Client: The target is a probable sensor/response regulator hybrid from Vibrionaceae, possibly just one domain of it.

Target sequence: MLVVDDIKMNQIIIKEMLSKLSIKPDITNNGIEALEAAKSKEYDIILMDCRMPEMDGFEATTKLRERAFKRPIIALTASTTKTERALCFDSGMDDVLTKPYRAADLLHLLTKWCHP

Starting minibinder: ESARERERMYREFFGERLDLLMEIARDFMERMAENGFSREEIERFLGREGARLRRMIREARERRLDERGLRRMWLRFLFRFYREYEREVEERRR

In silico complex, binder last:
């Protein structure tokens, strides 16, 4: 699993939550780092924050799909607007997780896109 | 002595994860109440899932699973816990 988020507090929160689900994510700070990590390692799922400096999640997702990355990419977004949602799917994301999310919401997403 | 060490590891493993399990269980309870489940129905569901958890822990001890094996069983339990919750809610909606 790869988690892409530029905010340190968000990284800490999701890392702790995933740890208690017995999942150890790699964490990157922006879309550029995410592209580099995906060259080095095969991830079975990516949680991609949409709005980040340098390279946002939409552009990073587009580039991952151009490189034939086929695994699930899940948008992390604070916005519930139809416009934002459309951008997520148009860039090649498979699903959306709205912030703030609870442990049960993260577990739901994992049951939908992952197999133990 | 290795049995004592394994039991200590099991207690630490599940102890570190108990608060997340309780958080998920509380969330399921709230959602079930919103979907019209009685307190008795919710308690029956949680009782059934609690029994499944106890069986999983017993199996882990019998098989002398290491930490990696515990992590796999834990994740499988949580996935099943969510699917059983989903099944309850879907059946209610019919």
């Amino acid at each position: 699993m790869l988690v892409v988020d530029d905010i340190k507090m968000n990284q800490i929160i999701i890392k702790e939550m995933l740890s208690k689900l017995s999942i150890k994510p790699d964490i990157t700070n922006n879309g550029i780092e995410a592209l580099e990590a995906a060259k080095s390692k095969e991830y079975d799922i990516i949680l991609m924050d949409c709005r980040m400096p340098e390279m946002d999640g939409f552009e990073a997702t587009t580039k991952l799909r151009e490189r034939a990355f086929k695994r699930p990419i899940i948008a992390l977004t604070a916005s519930t607007t139809k416009t934002e949602r459309a951008l997520c799917f148009d860039s090649g994301m498979d699903d959306v997780l709205t912030k703030p999310y609870r442990a049960a919401d993260l577990l739901h997403l994992l049951t939908k896109w992952c197999h133990p | 002595e290795s049995a004592r060490e394994r039991e200590r590891m099991y207690r630490e493993f599940f102890g570190e994860r108990l608060d997340l399990l309780m958080e998920i269980a509380r969330d399921f309870m709230e959602r079930m109440a919103e979907n019209g489940f009685s307190r008795e129905e919710i308690e029956r569901f949680l009782g059934r899932e609690g029994a499944r958890l106890r069986r999983m822990i017993r199996e882990a001890r019998e098989r002398r699973l290491d930490e990696r094996g515990l992590r796999r069983m834990w994740l499988r339990f949580l996935f099943r816990f969510y699917r059983e919750y989903e099944r309850e809610v879907e059946e209610r909606r019919r």

Consultant: All structures and effects here are computed rather than measured, and come from comparing predicted interfaces.

Client: The first trial is Y85V, in the binder's third helix. Y85 has no steady contact with the target. What happens?

Consultant: Computed binding goes down sharply, and the binder can no longer be placed reliably. Contacts don't explain this. Valine is smaller and less suited to a helix, so it may weaken the binder's own structure.

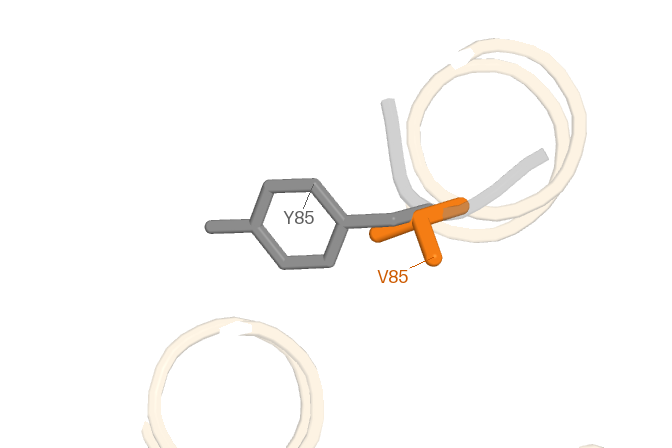
Y85V, with no target residue near enough to draw; close-ups show old side chains in gray, new ones in orange and target residues in blue. The close-ups each come from a single predicted structure, whose polar contacts are dashed; only those that persist from model to model count as bonds in the text.

Client: What about D19I? D19, in the binder's first helix, forms a salt bridge with target K20.

Consultant: The modelled interface deteriorates severely, leaving no trustworthy arrangement of the chains. Isoleucine cannot pair with lysine's positive charge, so losing the bridge is a plausible cause.

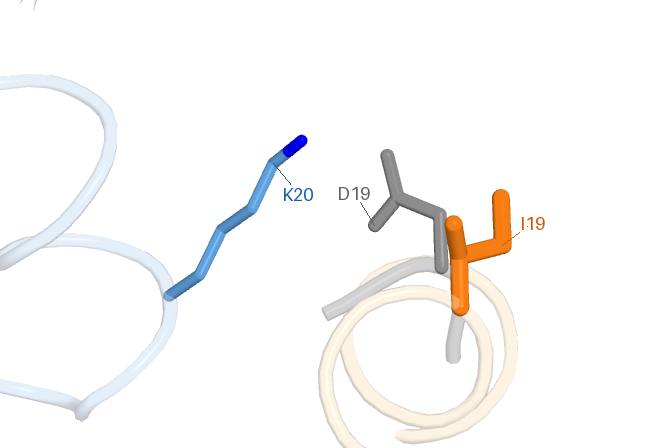
D19I beside target K20.

Client: The next trial combines D19G and L20F. Binder D19 has that salt bridge, and its neighbour L20 rests against target K20, L21 and A103.

Consultant: The pair is predicted to destabilize the complex. F20 keeps leucine's partners, while G19 makes no lasting contact. The missing bridge and glycine's flexibility within a helix could be responsible, but this trial cannot separate the edits.

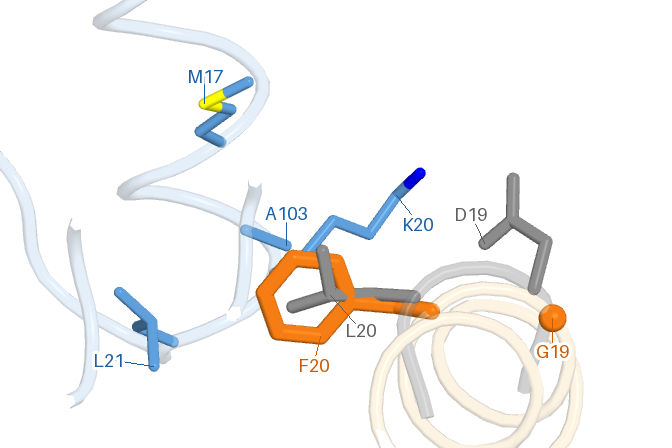
D19G and L20F with target M17, K20, L21 and A103.

Client: And R92A? R92 lies near the end of the binder's third helix, without a regular target partner.

Consultant: Computed binding goes down a long way, and no dependable binding position emerges. There was no steady contact to lose, so the interface offers no explanation.

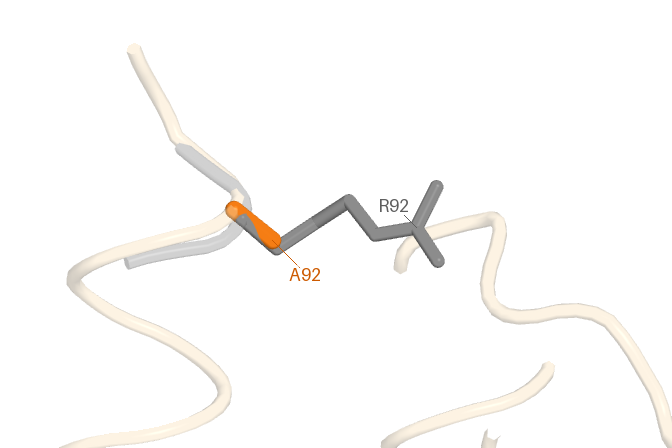
R92A, with no target residue close enough to show.

Client: In the same binder helix, R76 lies against target P116. How does R76A fare?

Consultant: It is predicted to destabilize the complex greatly, and the binder's placement becomes uncertain. Arginine's long side chain has a nonpolar stretch that can cover a proline ring, and alanine is probably too short to do so.

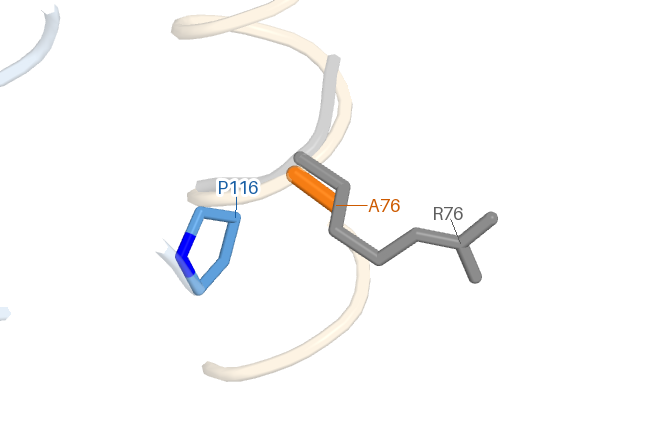
R76A near target P116.

Client: What does D19P do, at the binder aspartate that pairs with target K20?

Consultant: The modelled interface deteriorates badly, with no credible docking. Proline removes the charge and tends to disrupt helices. Every design that replaces D19 has fared worse, which fits a useful salt bridge, though each replacement brings possible problems of its own.

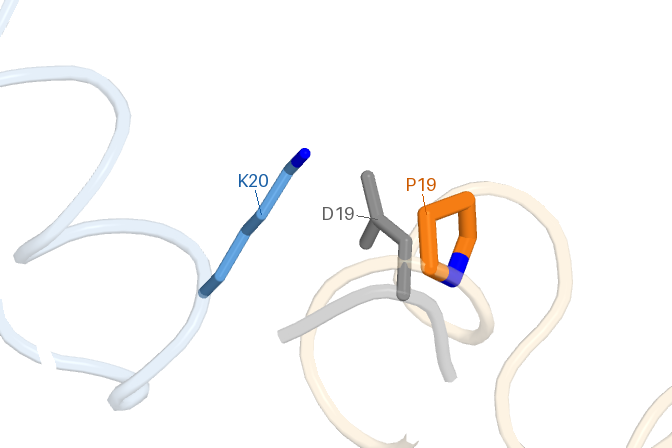
D19P laid onto the earlier design's pose, with target K20.

Client: Now L20F together with R71G. Binder L20 touches target K20, L21 and A103. R71, in the binder's third helix, leans on target S22 and sits near the positively charged target K24.

Consultant: Computed binding goes up, and the design with both edits becomes the incumbent. F20 meets the same partners with a larger nonpolar surface, G71 only grazes target S22, and binder L75 now reaches target L21. Relief of charge repulsion may help, as may fuller packing. Neither edit is tested alone, so neither gets the credit.

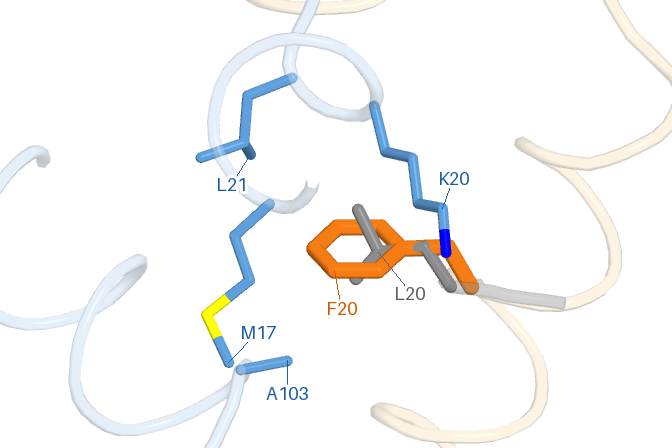
L20F among target M17, K20, L21 and A103.

Client: On that new incumbent, what about L78I? L78, in the binder's third helix, nestles against target L21 and L107.

Consultant: The edit is predicted to destabilize the complex. I78 still touches both leucines, so no lost partner accounts for it. Isoleucine branches right beside the backbone, which may suit this spot or the helix less well.

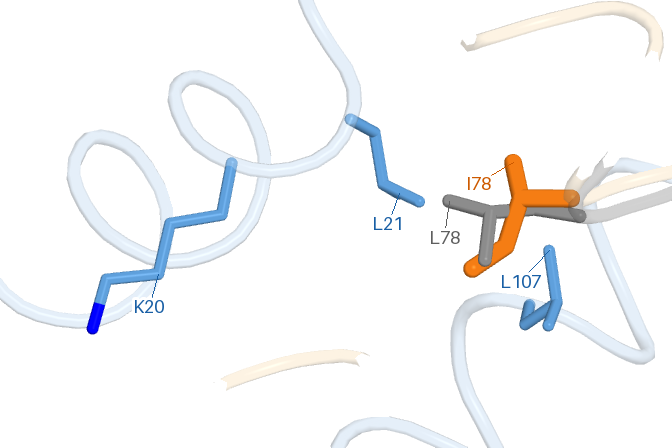
L78I with target K20, L21 and L107.

Client: Next is N35E, in the binder's first helix. N35 has no consistent contact with the target.

Consultant: Here the modelled interface improves, and N35E joins the incumbent. E35 has no steady target partner either, so contacts leave the gain unexplained. Glutamate generally favors helices more than asparagine does, which might steady the binder.

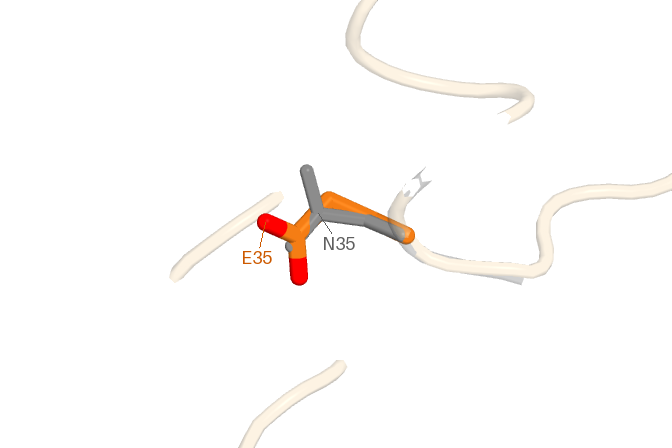
N35E, with no target residue within drawing range.

Client: How about Y82A? Y82, in the binder's third helix, lies against target L107, H108 and T111, and hydrogen-bonds to H108.

Consultant: Computed binding stays about level, so the incumbent keeps its tyrosine. A82 retains only target L107, but binder E86 now touches target H108 and hydrogen-bonds to it. That replacement may offset the loss of the ring.

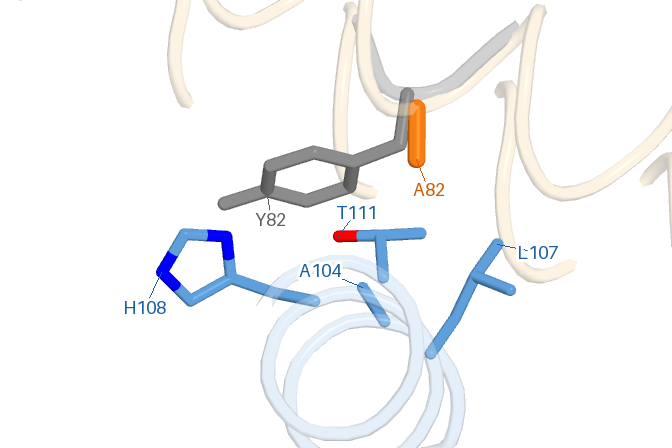
Y82A with target A104, L107, H108 and T111.

Client: And F28E? F28, in the binder's first helix, only brushes target A104.

Consultant: Computed binding goes down. E28 makes no steady contact, binder I24 loses target A103, and binder E30 loses its salt bridge with target R102. The phenylalanine may help position this helix, a job that a charged side chain would do poorly.

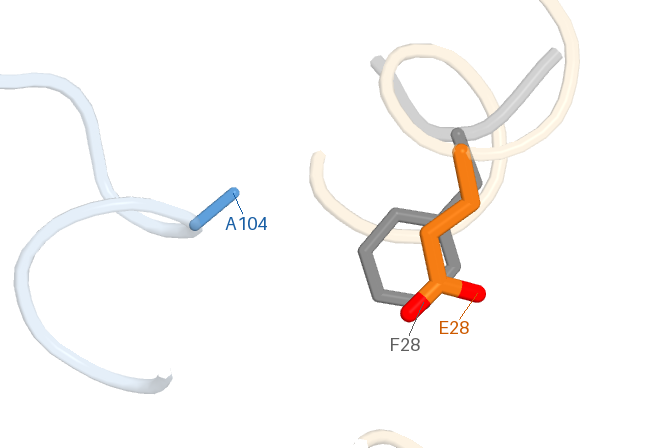
F28E near target A104.

Client: The next edit is F79L. In the binder's third helix, F79 spans target L107, L110, T111, C114 and P116.

Consultant: With leucine there, the modelled interface deteriorates. L79 keeps target L110, T111 and P116 but misses L107 and C114. Binder R83 picks up target T111, yet binder D27, L75 and L78 lose target A104, L21 and L107 respectively. The broad ring seems to fill this largely nonpolar patch and seat its neighbours better.

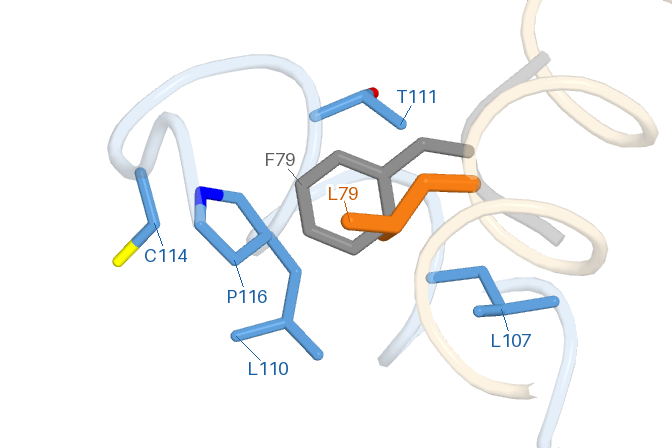
F79L against target L107, L110, T111, C114 and P116.

Client: What about E16D with R17Y, in the binder's first helix? E16 just skims target K20. R17 rests on that lysine and hydrogen-bonds to target S22 and the backbone of target S19.

Consultant: Together they are predicted to destabilize the complex severely, and no reliable placement remains. Tyrosine probably cannot reproduce arginine's spread of hydrogen bonds, while aspartate is shorter than glutamate and less favorable in a helix. Either edit or both could be responsible.

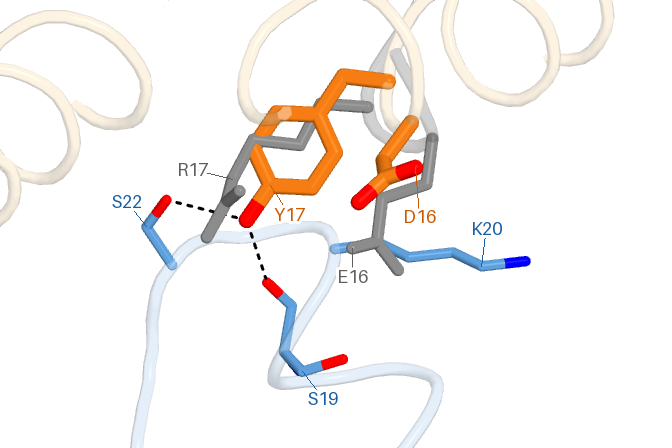
E16D and R17Y with target S19, K20 and S22.

Client: Then R54E, in the binder's second helix, where R54 makes no sustained target contact?

Consultant: Computed binding goes down steeply. E54 has no steady target contact either, though binder D27 now sits near target D105, another negative charge. Reversing the charge might disturb the binder's internal interactions and shift its position, but the contacts hardly explain so large a drop.

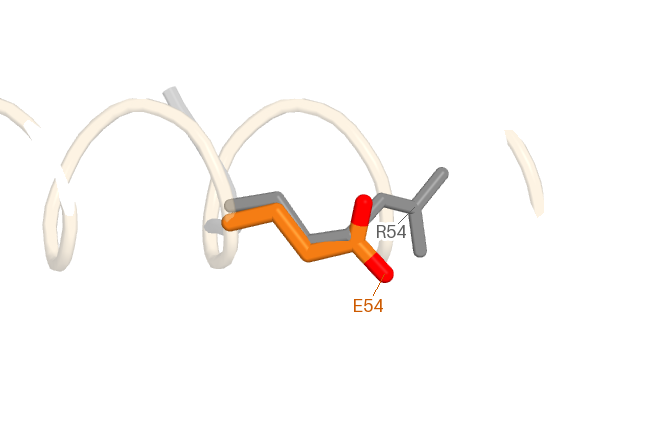
R54E, with no target residue near enough to appear.

Client: What happens with L78M, at the binder leucine that touches target L21 and L107?

Consultant: It is predicted to stabilize the complex, and is carried into the incumbent. M78 keeps both partners, and binder I24 gains contact with target A104. Leucine, isoleucine and methionine all reach the same residues, so shape is the likely distinction: a flexible, unbranched chain may fit best, and one branched near the backbone worst.

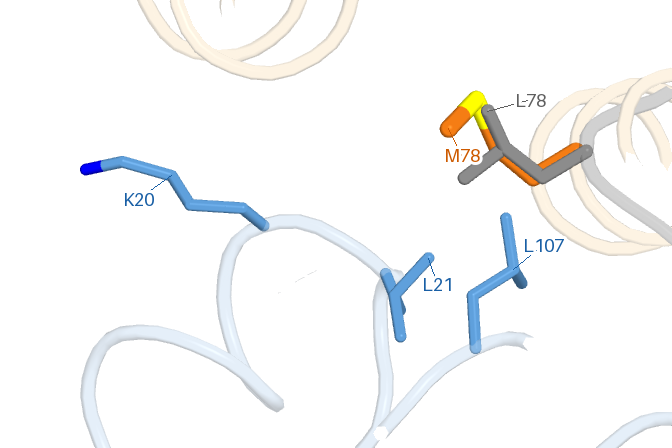
L78M with target K20, L21 and L107.

Client: And Y82A with M78 in place? Binder Y82 still touches target L107, H108 and T111, with its hydrogen bond to H108.

Consultant: The modelled interface is essentially unchanged, and Y82 stays. As before, A82 keeps only target L107 while binder E86 takes over the packing and hydrogen bond at target H108. Binder F28 also settles against target A104. The repeat suggests that neighbours can compensate for this tyrosine.

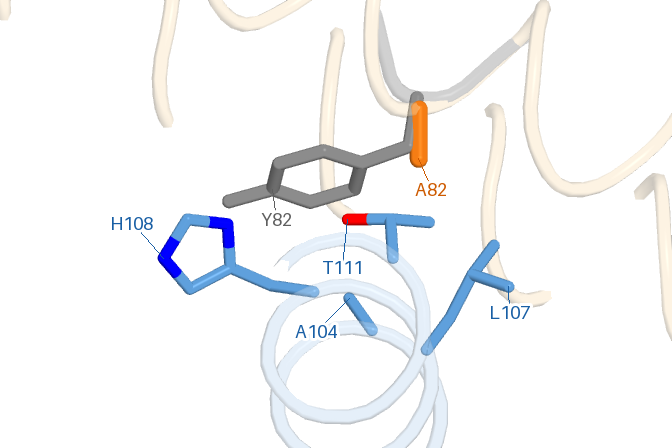
Y82A in the M78 design, with target A104, L107, H108 and T111.

Client: Which design comes out best overall?

Consultant: The one carrying L20F, N35E, R71G and L78M. Its computed binding is far above the starting design's, and its interface is predicted with confidence.

Final sequence: ESARERERMYREFFGERLDFLMEIARDFMERMAEEGFSREEIERFLGREGARLRRMIREARERRLDERGLGRMWLRFMFRFYREYEREVEERRR

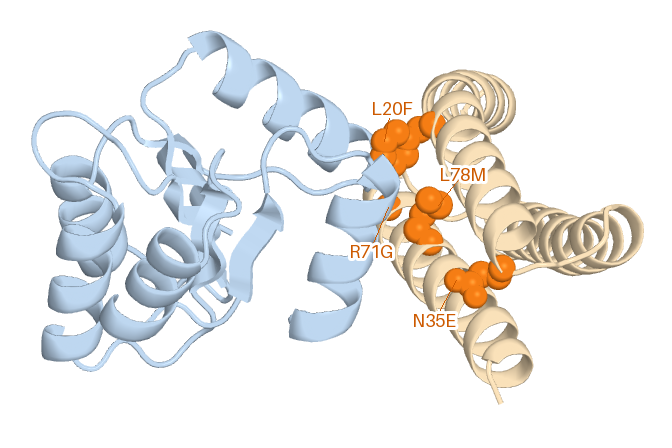
The whole final complex, with the target pale blue, the binder pale orange and side chains that differ from the start as orange spheres.

Client: So what does this target want from a binder?

Consultant: The predictions favor nonpolar side chains from the binder's first and third helices covering the target surface around L21, A103 and L107. Binder F20 and I24 supply them from the first helix, and W74, L75, M78 and F79 from the third, with W74 also hydrogen-bonding to the backbone of target K20. Shape matters: the models prefer flexible methionine at binder position 78, a broad aromatic ring at 79, and a long side chain at 76 to reach target P116.

Around that core, they favor matching polar groups. Binder D19 appears worth keeping for its bridge to target K20 in the starting model, although that is not among the final model's steady contacts. Binder R17 hydrogen-bonds to target S19 and S22. Binder D27 and E30 pair with target R102, and binder R31 with target D105, though these pairings are not tested directly. Binder position 82 tolerates alanine, apparently because E86 can serve target H108 instead.

The predictions argue against replacing binder D19, putting isoleucine at 78, shrinking 76 or 79, placing an acid at 28, or combining E16D with R17Y. Avoiding a positive charge near target K24 may help, but that evidence comes only from paired edits. They also favor keeping binder R54, Y85 and R92 and using glutamate at 35, so even positions without a steady target contact deserve care.